# An antibody Fv against oxidized purine nucleoside triphosphate hydrolase

The target, a hydrolase sequence from the Patescibacteria group: MTNEIEKVLYKAVLVFLVKDGKVCLPVKKLKIGAGKRNGFGGGVEKDESWKNAAAREMVEEAEIKVWPKDLRKIAYLFCRNQTETGLKFTSEIVVFATTFWLGEPKETKEMGPPEWFQIEQLPQSELMPGDKGWLPETLAEKILRNGKKIPMVEIWYGPRQETITRPIRMIWLKPSEEKS

The starting Fv: VH: QVQLTESGPGLVAPSQSLSITCTVSGFSLTSYGVHWVRQPPGKGLEWLVVISSSGNTRYNSALKSRLSISKDNSKSQVFLKMNSLQTDDTAMYYCARGQALDYWGQGTTLTVSS VL: DIELTQSPATLSVTPGDSVSLSCRASQSVSFFVHWYQQKSHESPRLLIKYASKLESGIPSRFSGSGSGTDFTLSINSVETEDFGMYFCQQDLGDQSTFGGGTKLEIK

The site combines helical residues, including A55, R56, V59, P68, K69 and D70, with loop residues around K65 and W67 and from T99 to E104. Binder residues always carry VH or VL, and unprefixed residues belong to the target. Numbering is sequential along each chain.

All structures and binding outcomes here are computational predictions, and none comes from an assay. Each round is compared with the template, the best design so far.

## Round 1: VH T30Q and VH R58E

The predicted verdict on VH T30Q with VH R58E is a severely impaired binder. In the template, VH T30 only grazes E104, whereas VH R58 lies against F100 and forms a salt bridge with D70, despite the nearby K69. The variant has no reliable pose, but glutamate plausibly turns the attraction to D70 into repulsion.

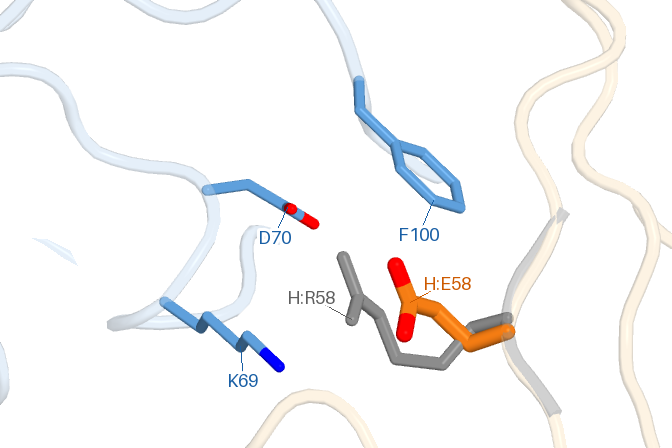
VH R58E, laid onto the template's pose, beside K69, D70 and F100, with the old side chain gray, the new one orange and target residues blue. Throughout, dashed lines are the polar contacts of just the one model drawn; a bond that most other predictions lack is treated as absent in the text.

## Round 2: VL S30K and VL F31Q

Modeling suggests that VL S30K with VL F31Q costs a great deal of affinity. The variant cannot be placed with confidence, so only the old contacts offer clues. Lysine may be repelled by R56, which VL S30 brushes, while glutamine puts a polar amide where VL F31 covers R56, V59 and E60.

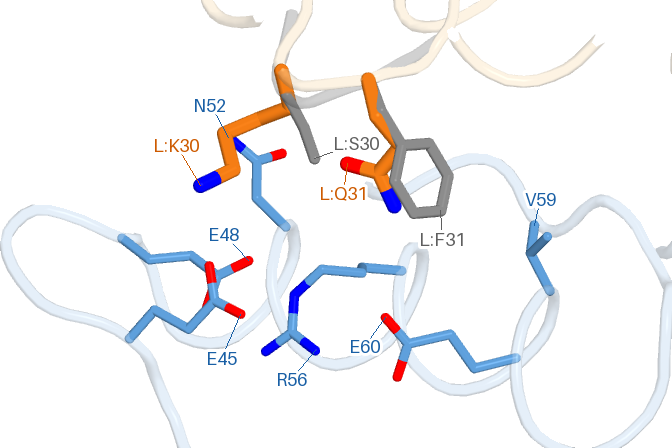
VL F31Q and VL S30K with E48, N52, R56, V59 and E60.

## Round 3: VH G33Y and VL F31Y

VH G33Y with VL F31Y reads as a large loss in predicted affinity. Again no dependable pose emerges. VH G33 sits at the edge of L102, where a tyrosine ring may not fit, although the hydroxyl added at VL 31 could also contribute.

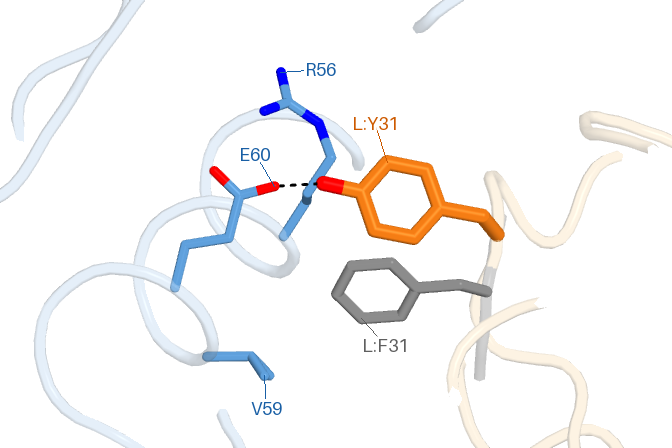
VL F31Y beside R56, V59 and E60.

## Round 4: VH G33D and VL F31I

With VH G33D and VL F31I, computed affinity appears higher than the template's, and both substitutions are carried forward. VH D33 rests against L102 and hydrogen-bonds to the G103 backbone. VL I31 keeps only a glancing contact with R56. Elsewhere, VH S53 gains a hydrogen bond to E104, VL D91 trades packing against K65 for a salt bridge, and VH S52 eases away from F100. The added loop and polar contacts may outweigh the lost aromatic surface, but neither substitution can be credited alone.

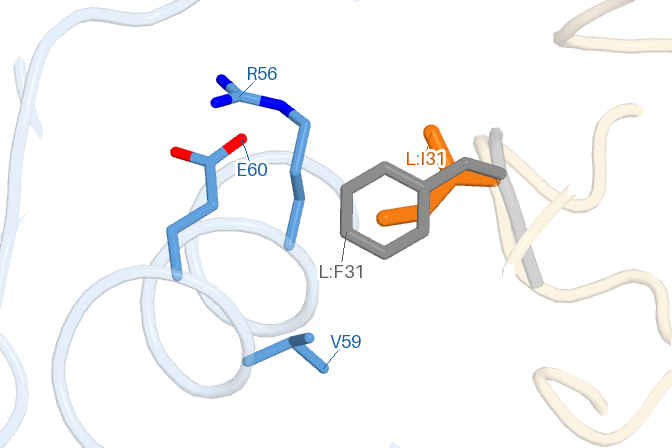
VL F31I beside R56, V59 and E60.

## Round 5: VH Q99F and VL I31F

If VH Q99F and VL I31F are applied, binding is expected to stay about level, and the template stands. VH F99 still meets I64, K65 and L102 but cannot make glutamine's hydrogen bonds to the E63 and K65 backbone. The bond from VH D33 to G103 and the VL D91 salt bridge also disappear. VL F31 regains R56, V59 and E60, so added packing may offset the polar losses.

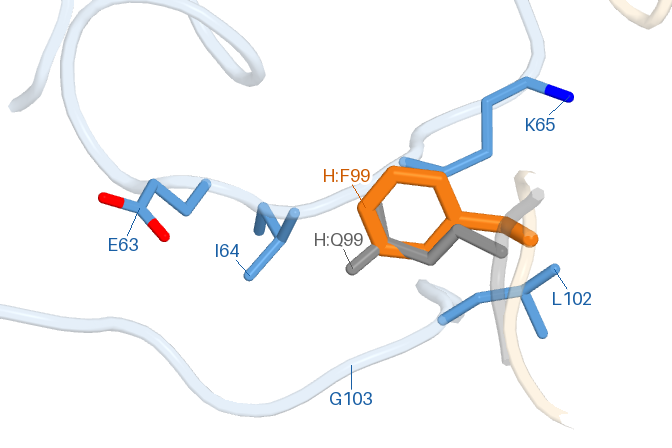
VH Q99F among E63, I64, K65, L102 and G103.

## Round 6: VL S28F and VL I31V

For VL S28F with VL I31V, the computed verdict is a much poorer binder. VL F28 settles against N52, which serine hardly reaches, while the shorter VL V31 loses steady contact with the target. These small changes do not explain so large a drop.

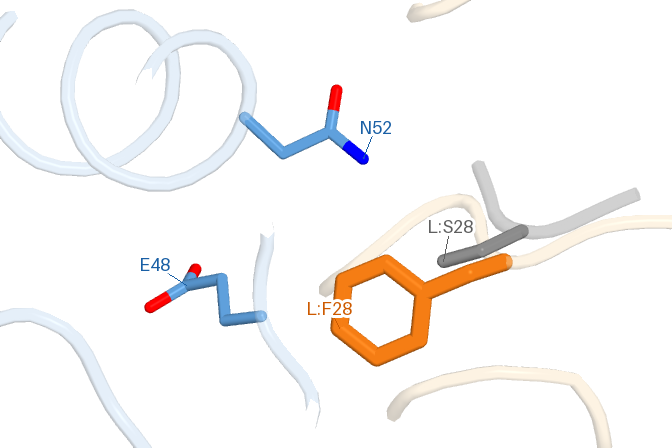
VL S28F near E48 and N52.

## Round 7: VH S31I and VL L92K

Modeling indicates that the binder loses substantial affinity upon VH S31I and VL L92K. VH I31 remains peripheral, near G103 and E104. VL K92 keeps leucine's contact with P68, and VL D94 gains a salt bridge to K69, but VL F32 leaves R56 and V59, and VH Q99 loses its bond to K65. A positive charge may be poorly suited to the nonpolar proline ring and its lysine neighbors.

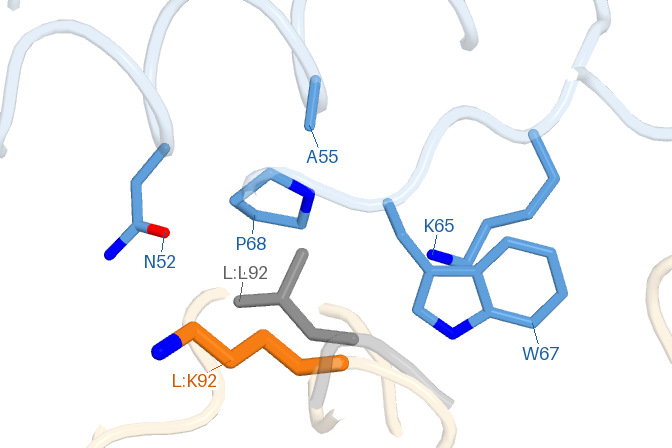
VL L92K with N52, A55, K65, W67 and P68.

## Round 8: VH D33N and VL L92G

The likely reading of VH D33N with VL L92G is a steep fall in modeled affinity. VH N33 preserves aspartate's contacts with L102 and G103. VL G92, lacking a side chain, only skims P68, and K65 loses its polar links to VH Q99 and VL D91. Removing leucine plausibly costs both hydrophobic contact and loop rigidity, though the loss of charge at VH 33 may also count.

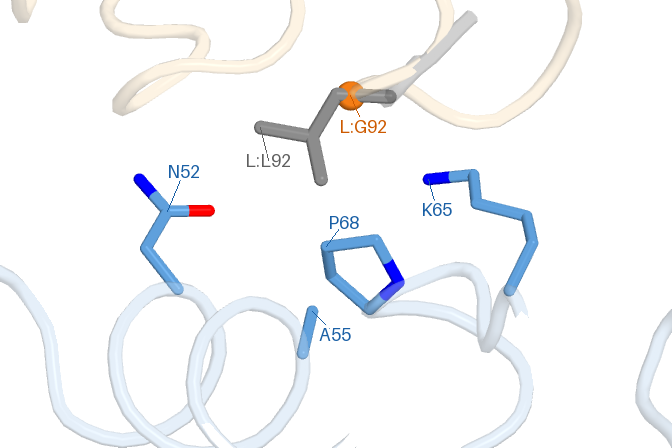
VL L92G with N52, A55, K65 and P68.

## Round 9: VH S53Q and VL S30H

The variant carrying VH S53Q and VL S30H seems far below the template in predicted affinity. VH Q53 exchanges serine's hydrogen bond to E104 for bonds to the W101 and G103 backbone. VL H30 turns marginal contacts into packing against E48 and R56, with a hydrogen bond to E48. However, VH R58 leaves F100 and the VL D91 salt bridge breaks, suggesting that the larger side chains shift the fit elsewhere.

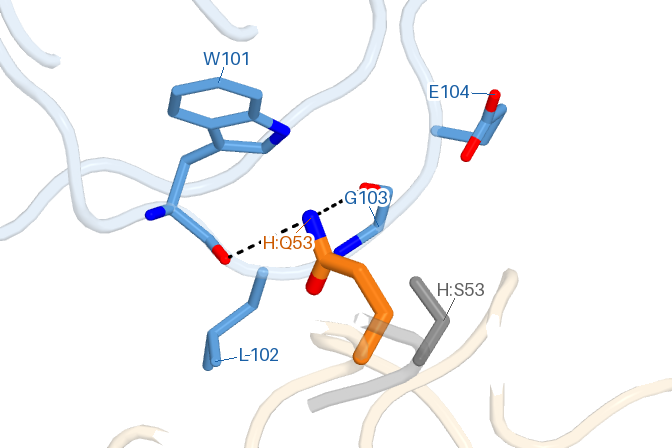
VH S53Q along W101, L102, G103 and E104.

## Round 10: VH S53L and VL I31L

If VH S53L and VL I31L are introduced, binding is predicted to go down. VH L53 lies against G103 and E104 but has no hydroxyl to donate a hydrogen bond. VL L31 meets R56 more fully, while the VL D91 salt bridge is lost. Together with round 9, this suggests that E104 prefers a small polar partner.

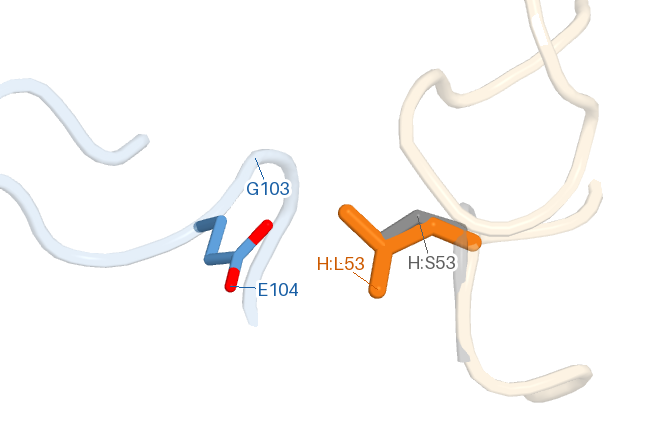
VH S53L beside G103 and E104.

## Round 11: VH D33A and VH N56K

The predicted verdict on VH D33A with VH N56K is an improved binder, which becomes the template. VH A33 keeps the L102 contact without the bond to G103. VH K56 stays against F100 but gives up asparagine's bond to the T99 backbone. VH Q99 also loses its I64 contact and its bond to K65.

The contacts alone do not explain the gain. Alanine may cover L102 without the cost of stripping water from a carboxylate, and the more positive net charge may suit acidic D70 and E104.

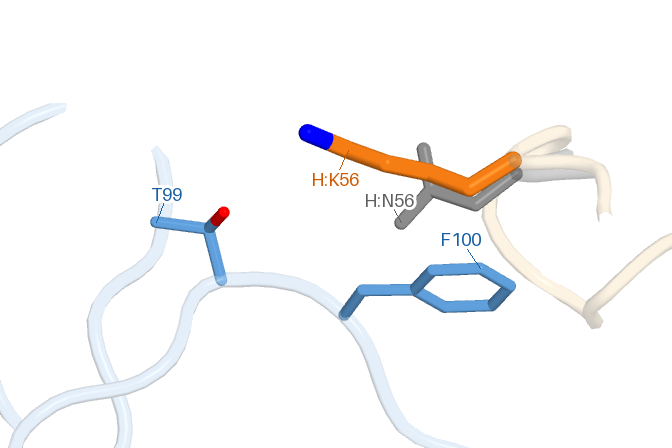
VH N56K beside T99 and F100.

## Round 12: VH Q99P and VL S30T

Modeling suggests that VH Q99P with VL S30T lowers affinity. VH P99 still touches K65 and L102, but the hydrogen bond to the E63 backbone is gone, and proline may constrain the loop unfavorably. New contacts from VL T30 to N52 and from VH K56 to T99 apparently do not compensate.

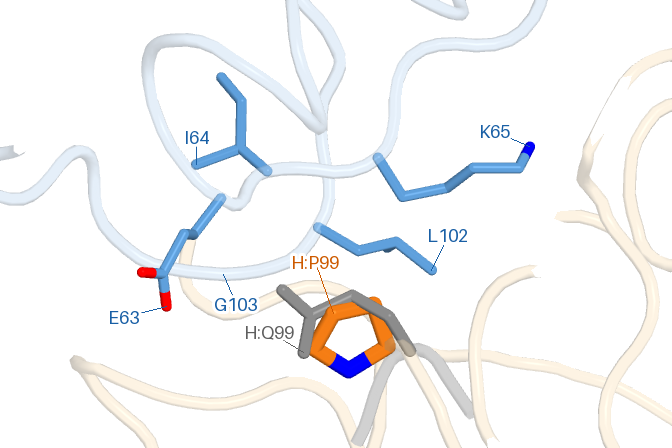
VH Q99P among E63, I64, K65, L102 and G103.

## Round 13: VL F32H and VL K53R

VL F32H with VL K53R probably makes no real difference to computed affinity, and neither is kept. Histidine retains A55 but relinquishes phenylalanine's contacts with R56, V59 and K65. VL R53 just reaches V59 and E60, where lysine has no stable contact. Gains elsewhere, including a backbone hydrogen bond from VL D91 to W67, may balance the loss.

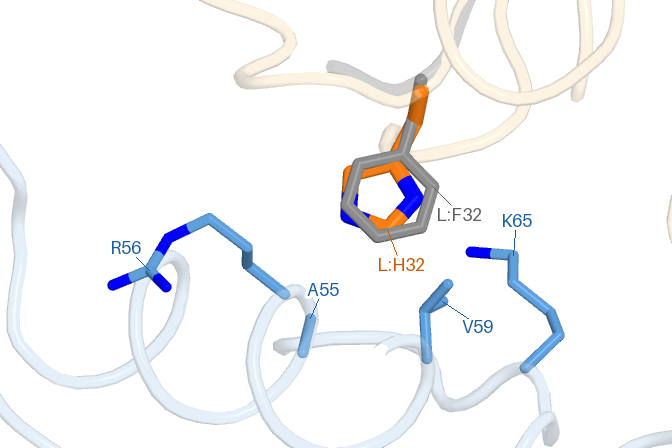
VL F32H with A55, R56, V59 and K65.

## Round 14: VH S31G and VL G93A

With VH S31G and VL G93A, predicted affinity seems about the same, so the template is unchanged. VH 31 remains at the fringe of E104. VL A93 keeps the hydrogen bond to W67, as befits an interaction made through the backbone. A new salt bridge from VL D94 to K69 brings no evident net benefit.

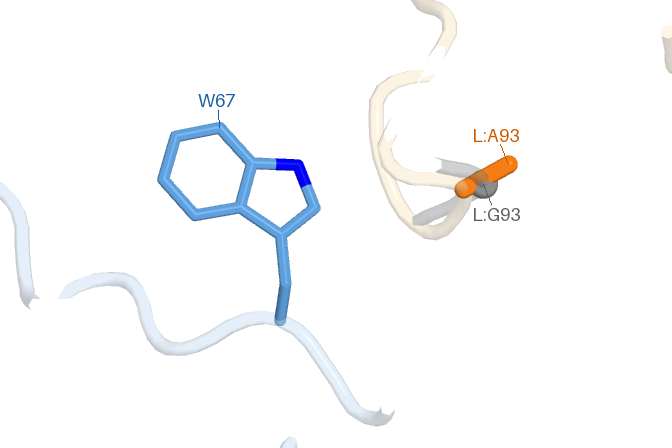
VL G93A beside W67.

## Round 15: VH A33G and VH K56R

If VH A33G and VH K56R are made, binding is expected to weaken. Glycine lacks the methyl group that meets L102. VH R56 keeps F100 and adds a hydrogen bond to T99, but VH R58 loses its own F100 contact. Either the gap beside L102 or competition between the arginines could be responsible.

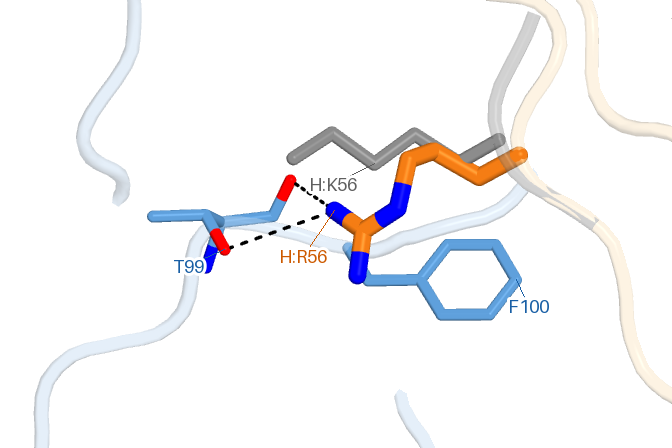
VH K56R beside T99 and F100.

## Round 16: VH S52L and VH Q99V

For VH S52L with VH Q99V, the modeled verdict is a greatly impaired binder. VH L52 presses against F100 and L102, which serine only brushes, while VH V50 loses L102. VH V99 retains L102 but neither the K65 contact nor the E63 hydrogen bond. Leucine may crowd its neighbor, and valine is probably too short to span both target loops.

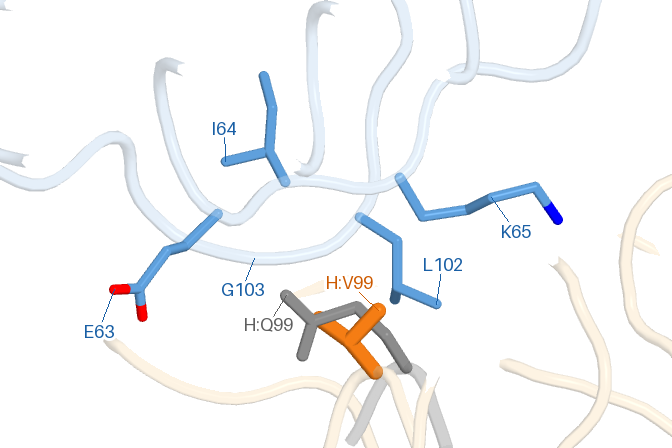
VH Q99V among E63, I64, K65, L102 and G103.

## The resulting design

The best design is the round 11 template, which carries VH G33A, VH N56K and VL F31I. Its interface is modeled with confidence, and it is predicted to bind better than the starting Fv.

Its sequence: VH: QVQLTESGPGLVAPSQSLSITCTVSGFSLTSYAVHWVRQPPGKGLEWLVVISSSGKTRYNSALKSRLSISKDNSKSQVFLKMNSLQTDDTAMYYCARGQALDYWGQGTTLTVSS VL: DIELTQSPATLSVTPGDSVSLSCRASQSVSIFVHWYQQKSHESPRLLIKYASKLESGIPSRFSGSGSGTDFTLSINSVETEDFGMYFCQQDLGDQSTFGGGTKLEIK

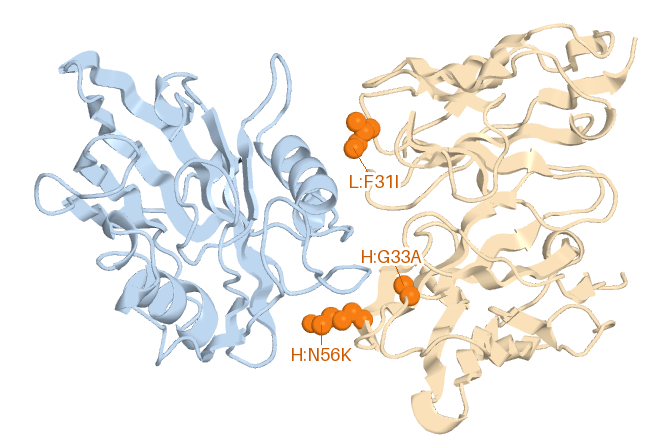
The whole complex, with the target pale blue, the binder pale orange and the side chains that differ from the start as orange spheres.

## What this target wants from a binder

Because substitutions come in pairs, preferences at single positions are inferences. Along the T99 to E104 loop, the predictions favor compact nonpolar side chains against L102 (VH A33 and VH V50), a small hydrogen-bond donor for E104 (VH S53), and long basic side chains over F100 (VH K56 and VH R58, the latter paired with D70). VH 99 should reach both K65 and L102, as glutamine does while bonding to the E63 backbone. Phenylalanine appears tolerable there.

On the helical side, the favored design offers hydrophobic surfaces: VL I31 at R56, VL F32 and VL Y50 at V59, and VL L92 at P68. VL D91 and VL G93 supply backbone hydrogen bonds to K65 and W67. Phenylalanine at VL 31, histidine at VL 32 and alanine at VL 93 all appear acceptable.

The predictions disfavor variants with an acid at VH 58, tyrosine or glycine at VH 33, larger residues at VH 52 or VH 53, proline or valine at VH 99, and lysine or glycine at VL 92. Extra contacts at the rim, around E48 and N52, accompany no predicted gain.